# An antibody Fv against a bacterial acylphosphatase

The starting design was an antibody Fv lying across a helix and neighbouring loops and strands of an acylphosphatase from the Bacteroidota/Chlorobiota group. All structures and binding effects described here came from a prediction model, not from laboratory experiments.

Target: MSIVNAKIVVSGSVQGVGYRWFADRIARKHELYGFVENRPDGTVFLEVEGERKAVEECVKDLKTGPRSASVTNVAVEWGPPHHLFIAFKIKA

Starting design: VH: EVQLQESGPSLVKPSQTLSLTCSVTGDSDGGDDRSWIRKFPGNKLEYMGYIDDDGDTTYHPSLKSRISITRDTSKNQHYLQLSSVTTEDTATYYCANGPGDYWGEGTLVTVSA VL: DIVLTQSPATLSVTPGDSVSLSCRASQSVRAYLHWYQQKSHESPRLLIKYLRERDSGIPSRFSGSGSGTDFTLSINSVETEDFGMYFCQQYKSDPFTFGGGTKLEIK

Modelled complex:
Amino acid sequence: MSIVNAKIVVSGSVQGVGYRWFADRIARKHELYGFVENRPDGTVFLEVEGERKAVEECVKDLKTGPRSASVTNVAVEWGPPHHLFIAFKIKA
Amino acid sequence: EVQLQESGPSLVKPSQTLSLTCSVTGDSDGGDDRSWIRKFPGNKLEYMGYIDDDGDTTYHPSLKSRISITRDTSKNQHYLQLSSVTTEDTATYYCANGPGDYWGEGTLVTVSA
Amino acid sequence: DIVLTQSPATLSVTPGDSVSLSCRASQSVRAYLHWYQQKSHESPRLLIKYLRERDSGIPSRFSGSGSGTDFTLSINSVETEDFGMYFCQQYKSDPFTFGGGTKLEIK
């Protein structure tokens, strides 16, 4: 029982800099499910599900971001899995 | 909508370097992975590799010693260089986004003496 | 490399027939399987992404199904514009790979 859910909000200069594609590669690398999307307030939102250690490593990678991004904050809300995802997807 | 267009020579001699350019228009999101895919005679597709927005590349292992993918974000272009070509590199070359969300029109490159 | 095996290599049908095209992976790709259509003299076009999600503008007669290693593209009531090549692709692991294709042709 190490499967968790995390809702993640990434703040900074994070849109239009390849952040969603970066997140997609990280999620595939760590075998995570969920999605990533740009939000109207300029943040990038993720919901991820997977093994706790893999999600924790994902959060570490998200704090760095791609080189073109300037990440100022990564807020994480942990919770139980909902088992709604079959892949990790990039949403508009 | 996103449009991709390949450009470059259609004929290359063996042992030379194949060089292609992909020009992308209509992409307002920016930062997507940019890739090259080729289709051999006989309808076989090969994903050659991609370059991310940071310039980091991932290549097909069989091509790793001969391939270079680069990009110029200010021109919204990415480039393929494939060195030491042989007739087996004759194919239609496509540029694409990511795994194949959008594809260019394709350009046939023939390798012939 | 993950090998994708498509069958049959050629499928000859009359417009109005319903068909299924098979793609089998040498190891699990989870839901990271795309289907592409390539008509004569055109570039490949994304039909189905993430196993079963139709891309924007793709008619509902196309559907994807399967799991893990065994995948099917179904075309309900083939139309004349559907003839051409169909390829599956995995993008779970580098290098991304394609199947050998199925040619859908008029009987």

Binder residues carry a VH or VL label, and unlabelled residues belong to the target. Numbering is sequential along each chain rather than by an antibody scheme.

Aspartate-rich VH loops met R20, W21 and R25 on the helix and the loop from P66 to S68. VL reached R28, E31, Y33 and the stretch from I86 to K89. Each mutant was made from the baseline, the best design up to that point, and compared with it.

## The helix and its flanks

The first mutant was VL F96→H, at a phenylalanine that only grazed R28. Predicted affinity was essentially unchanged, and the baseline stayed. Histidine made no steady target contact, suggesting that little depended on this ring in the starting pose.

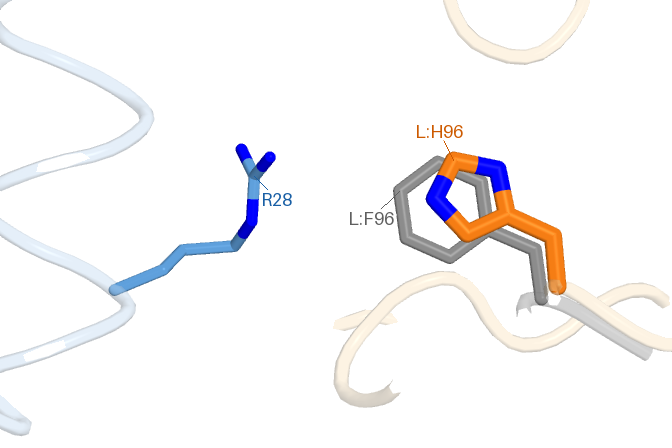
VL F96→H near R28, with the old side chain gray, the new one orange and target residues blue. These views use one predicted model apiece and draw its polar contacts as dashes; the text counts only contacts that most of the models share.

Next came VH D33→M/VH G55→D/VL A31→L. VH D33 lay against W21 and formed a salt bridge with R25, VH G55 had no stable contact, and VL A31 touched I86. The mutant ranked far lower, and the model could not place it reliably. A lost charge pair, a stiffened turn or crowding near I86 might each have contributed.

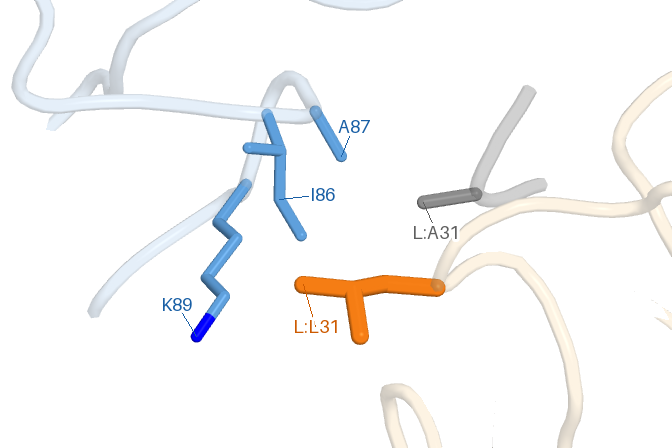
VL A31→L beside I86, A87 and K89.

In VH D101→N/VL L51→M/VL Y91→L, the original residues were peripheral: VH D101 brushed W21, VL Y91 brushed R28, and VL L51 made no lasting contact. Predicted affinity was much lower, with no dependable pose. Such faint contacts did not explain the drop.

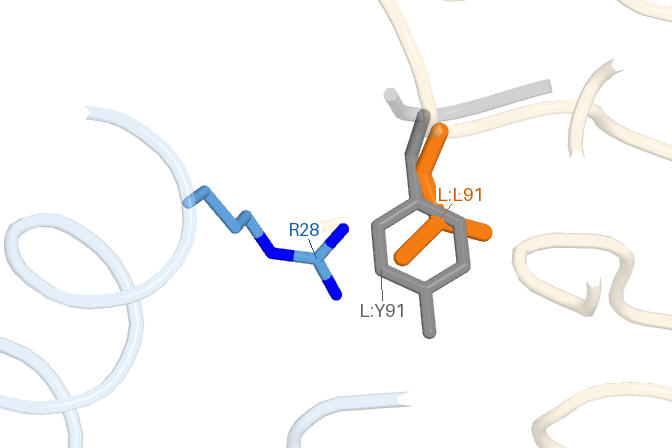
VL Y91→L next to R28.

VH D29→S/VH D32→Y/VH D33→G altered CDR-H1, where VH D29 paired with R20, VH D32 rested on W21, and VH D33 engaged W21 and R25. This was predicted to be strongly deleterious, and the docking became uncertain. Stripping so much negative charge from a loop facing arginines was a plausible cause.

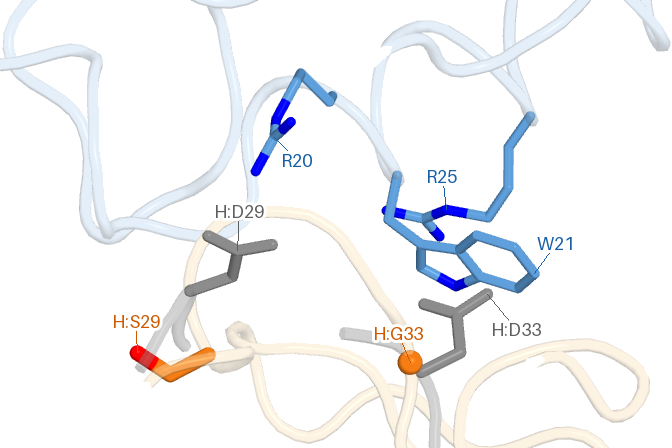
VH D29→S and VH D33→G with R20, W21 and R25.

VH D29→I/VH D53→T replaced the salt-bridge partner of R20 and an aspartate that skimmed V17, G18 and S68. It ranked far below the baseline and had no well-defined binding mode. Isoleucine cannot balance an arginine's charge, though the accompanying threonine may also have mattered.

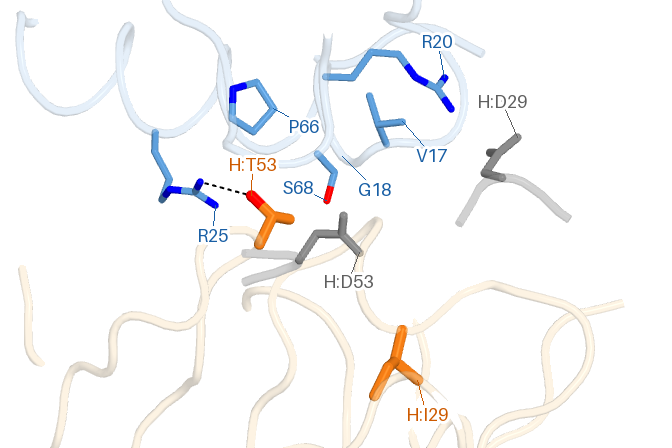
VH D29→I and VH D53→T among V17, G18, R20, R25, P66 and S68.

VH D29→N/VL Y50→R again changed the partner of R20, together with a tyrosine lying against K89. Predicted affinity fell sharply, and no trustworthy pose emerged. Asparagine kept aspartate's shape without its charge, while arginine put positive charge beside a lysine. Either could have been costly.

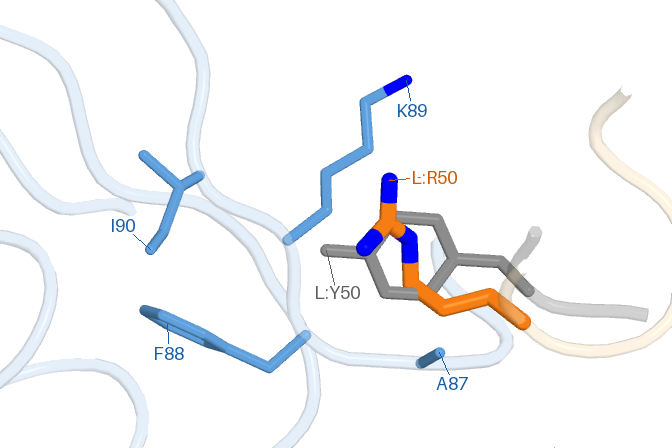
VL Y50→R beside A87, F88, K89 and I90.

In VH G30→D/VH D33→P/VL K92→R, the glycine had lightly touched G16 and G18, the aspartate had contacted W21 and R25, and the lysine had just reached R28. The mutant ranked higher and became the baseline. VH D30 formed a salt bridge with R20 and a backbone hydrogen bond with G18, while VL R92 paired with E31. VH P33 stayed against W21, where VH Y50 joined it as VH D32 and VH P99 withdrew. VH D33's bridge to R25 and VH D52's packing on it were gone. The new charge pairs and rearranged packing apparently outweighed these losses, but no single change could be credited.

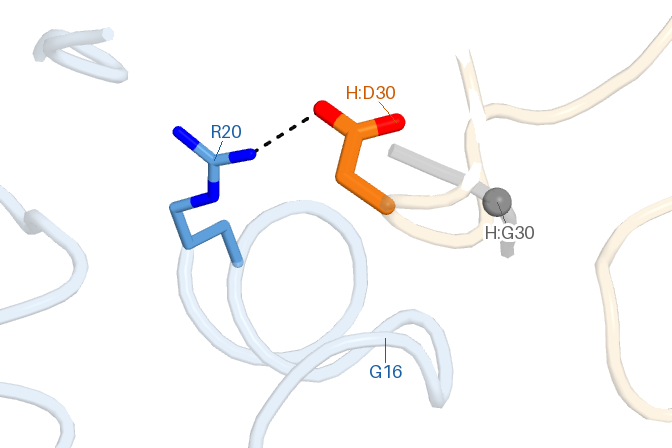
VH G30→D with G16 and R20.

## The VL loops, from R28 to I90

VL R30→E/VL R92→L changed the arginines around E31. VL R30 lay against E31 and Y33, hydrogen-bonding to the latter, and VL R92 formed a salt bridge with E31. The pair was predicted to be beneficial and was carried forward. VL E30 kept a hydrogen bond to Y33, VL L92 only grazed R28, and the backbone of VL Y91 gained a hydrogen bond to R28. Less positive charge near an arginine-rich helix may have been worth more than the E31 contacts.

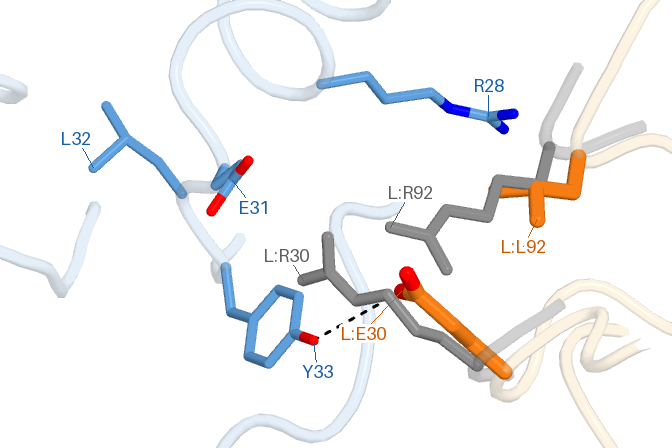
VL R30→E and VL R92→L with R28, E31, L32 and Y33.

VL Y32→N/VL Y50→Q exchanged tyrosines for smaller amides. VL Y32 sat against R28 and A87 and hydrogen-bonded to the F88 backbone, while VL Y50 lay along K89 and now bonded to the I90 backbone. The mutant ranked much lower and could not be docked with confidence. Amides can form hydrogen bonds, but probably lacked the reach and flat packing surface of these rings.

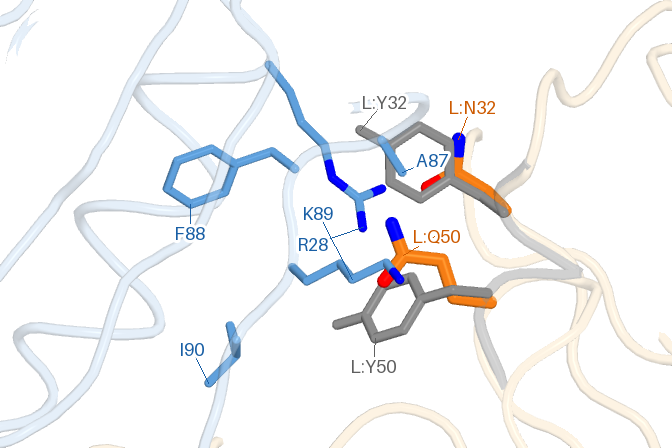
VL Y32→N and VL Y50→Q, overlaid on the baseline pose, with R28, A87, F88, K89 and I90.

VL E53→D/VL L92→K shortened the acid paired with K89 and restored the original lysine in place of a leucine at the edge of R28. Predicted affinity was higher, making this the new baseline. VL D53 kept the salt bridge, the backbone of VL K92 hydrogen-bonded to R28, and VL E30 settled against Y33. A shorter acid may pay less to be held still, although the lysine could equally have supplied the gain.

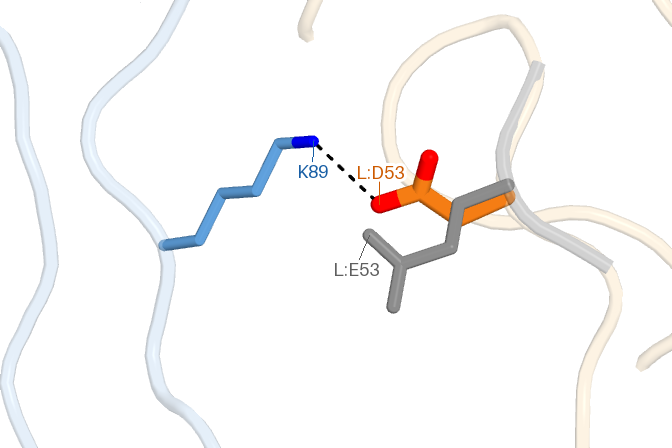
VL E53→D facing K89.

VH P33→D/VL E30→R returned to starting residues, replacing the proline on W21 and the glutamate bonded to Y33. It ranked lower. Yet VH D33 regained the R25 salt bridge, VL R30 touched E31 and Y33 and bonded to the E31 backbone, and VH D32 returned to W21. VH D30 also bonded to G18, while VH Y50 left W21. Added polar contacts were evidently no guarantee: losing proline's rigidity or the tyrosine packing, or adding arginine's charge, may have cost more.

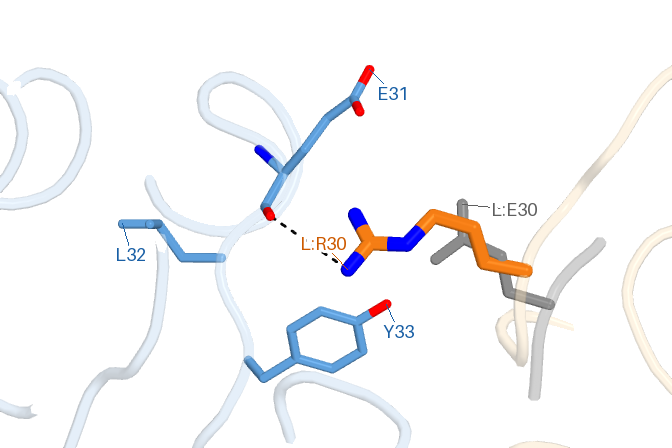
VL E30→R beside E31, L32 and Y33.

VL Y91→I changed a residue that leaned on R28 and hydrogen-bonded to it through the backbone. This was predicted to be beneficial, and isoleucine entered the baseline. The backbone bond survived while the ring's packing disappeared. A compact, β-branched side chain may have fitted better against the helix. Leucine had appeared here in a far weaker-ranking mutant, but alongside other changes and on an earlier baseline.

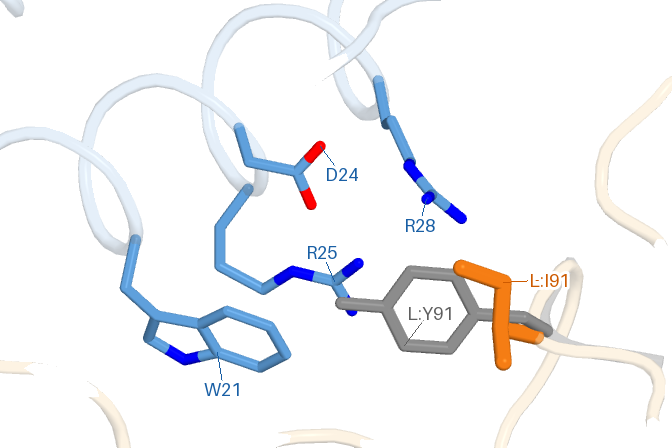
VL Y91→I with W21, D24, R25 and R28.

## CDR-H2 and the strand edge

VH D56→E/VL A31→I enlarged an aspartate that now paired with R67 and the alanine against I86. Predicted affinity was lower. VH E56 retained the salt bridge, and VL I31 reached A87 as well as I86. VH D53 traded packing on G18 for a hydrogen bond to S68, and VH D30 bonded to the G18 backbone. The extra bulk may have nudged the Fv out of its preferred position, though the contacts showed no clear fault.

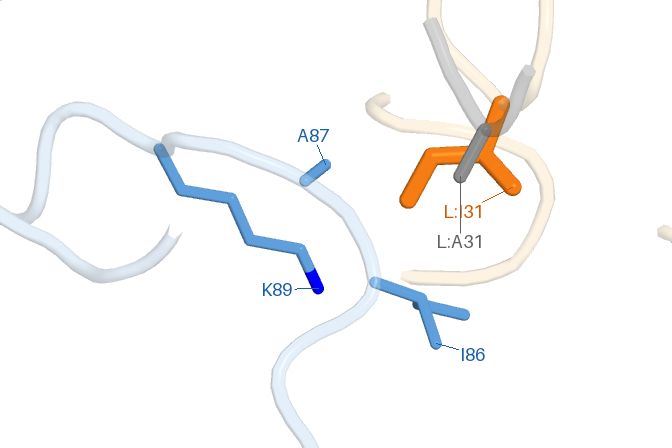
VL A31→I beside I86, A87 and K89.

In VH G31→S/VH D52→Y/VL Y32→E, the VH residues had only fleeting contact with G18 and W21 respectively, whereas VL Y32 engaged R28, A87 and the F88 backbone. The combination was predicted to be highly deleterious, leaving the pose unresolved. Glutamate could replace neither the ring nor its hydrogen-bond donor, a likely cost, although the VH changes were not tested separately.

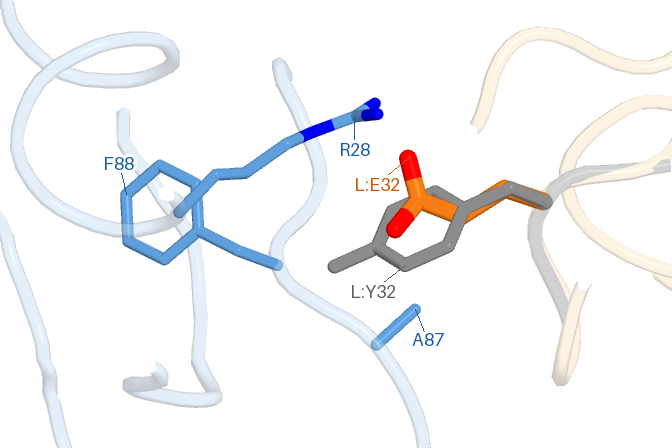
VL Y32→E, overlaid on the baseline pose, with R28, A87 and F88.

VL Y50→F removed only the hydroxyl from the tyrosine that lay along K89 and bonded to the I90 backbone. The mutant ranked lower. Phenylalanine still packed against K89, but the hydrogen bond was gone. This single change gave good evidence that the hydroxyl contributed to predicted binding.

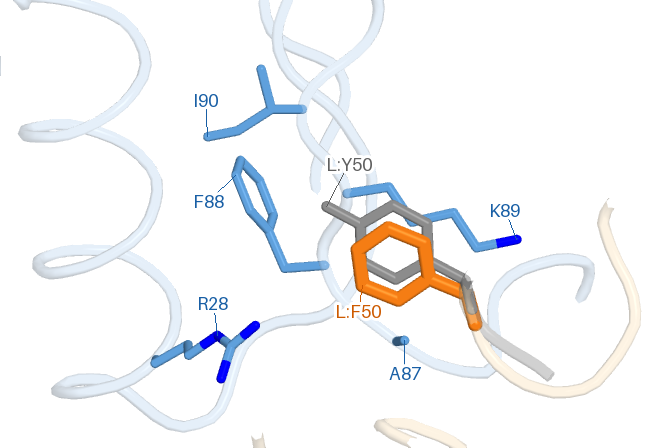
VL Y50→F with R28, A87, F88, K89 and I90.

VH D54→E/VL E30→R altered an aspartate nestled against P66 and R67, hydrogen-bonded to R67 and S68, and a glutamate now only brushing Y33. Predicted affinity was lower than the baseline's. VH E54 gained a salt bridge with R67 but lost the bonds to S68, and VL R30 packed on Y33. Glutamate may have been too long for this loop. However, VL E30→R had also appeared in an earlier lower-ranking mutant and might have been responsible.

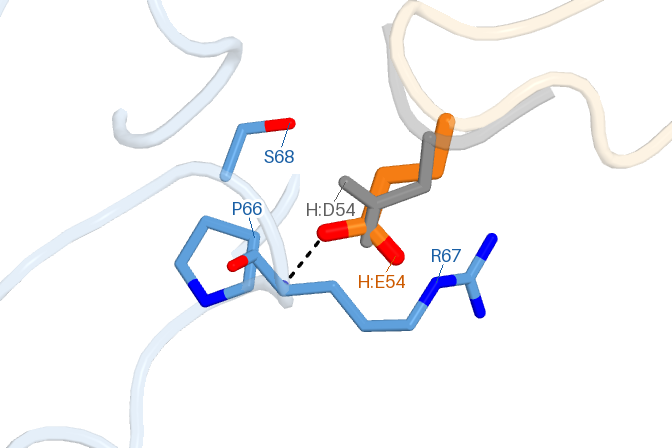
VH D54→E with P66, R67 and S68.

VH D29→N/VL Y50→T/VL K92→S replaced residues that now only skimmed G16 (VH D29) and R28 (VL K92), plus the tyrosine engaging K89 and I90. It ranked far lower, without a credible pose. Threonine offers a hydroxyl but neither the ring nor its reach, which fitted the other results at VL 50. The remaining changes could have added to the loss.

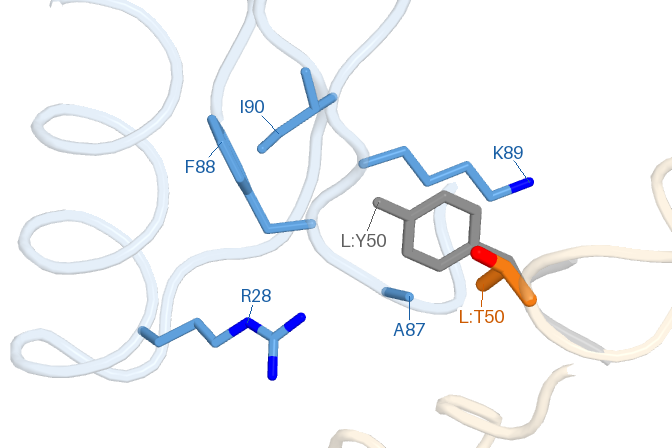
VL Y50→T, overlaid on the baseline pose, with R28, A87, F88, K89 and I90.

VH D53→E/VH D54→N changed the aspartates lying against V17 and G18 and against the loop from P66 to S68. The pair was predicted to be neutral, so the baseline stayed. VH E53 packed as before, and VH N54 retained the P66 and R67 contacts while losing the bonds to S68. Neither those bonds nor a charge at VH 54 seemed essential, unless the glutamate compensated.

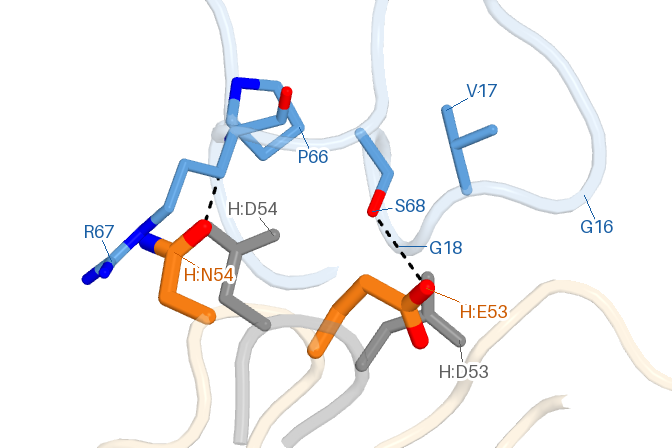
VH D53→E and VH D54→N with G16, V17, G18, P66, R67 and S68.

## The whole interface

The best design overall was the baseline established by VL Y91→I. It carried VH G30→D/VH D33→P/VL R30→E/VL E53→D/VL Y91→I, ranked far higher than the start, and had a confidently predicted interface.

Final design: VH: EVQLQESGPSLVKPSQTLSLTCSVTGDSDDGDPRSWIRKFPGNKLEYMGYIDDDGDTTYHPSLKSRISITRDTSKNQHYLQLSSVTTEDTATYYCANGPGDYWGEGTLVTVSA VL: DIVLTQSPATLSVTPGDSVSLSCRASQSVEAYLHWYQQKSHESPRLLIKYLRDRDSGIPSRFSGSGSGTDFTLSINSVETEDFGMYFCQQIKSDPFTFGGGTKLEIK

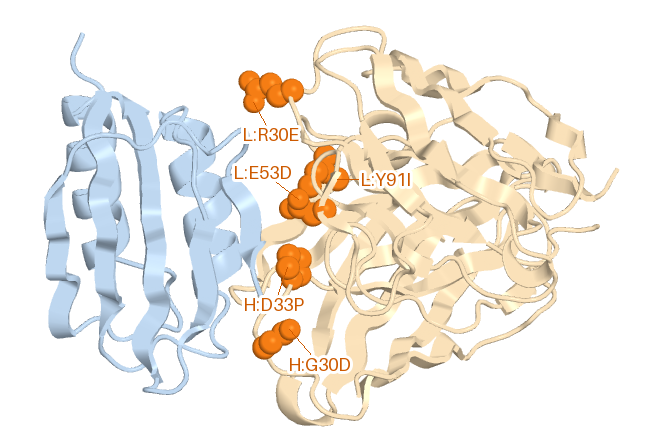
The final complex, with the target pale blue, the binder pale orange and side chains that differ from the start as orange spheres.

The predictions favor acids facing the target's basic residues: VH D30 at R20, VH D56 at R67 and VL D53 at K89. They favor nonpolar packing on W21, supplied by VH P33, VH Y50 and VL F96. VH 53 accommodates either acid against V17 and G18, and a short polar residue suits VH 54 beside P66 and R67.

On the VL side, they favor tyrosines at VL 32 and VL 50, whose rings pack on the target while their hydroxyls reach the F88 and I90 backbone. The evidence is most direct for VL Y50 and for isoleucine over tyrosine at VL 91, where the backbone bonds to R28.

What to avoid is above all the loss of those tyrosines. More tentatively, since the changes came in groups, the predictions disfavor bulk at VL 31, arginine at VL 30 and removing the acid at VH 29. Salt bridges to R25 or E31 appear dispensable and not worth pursuing at the expense of fit.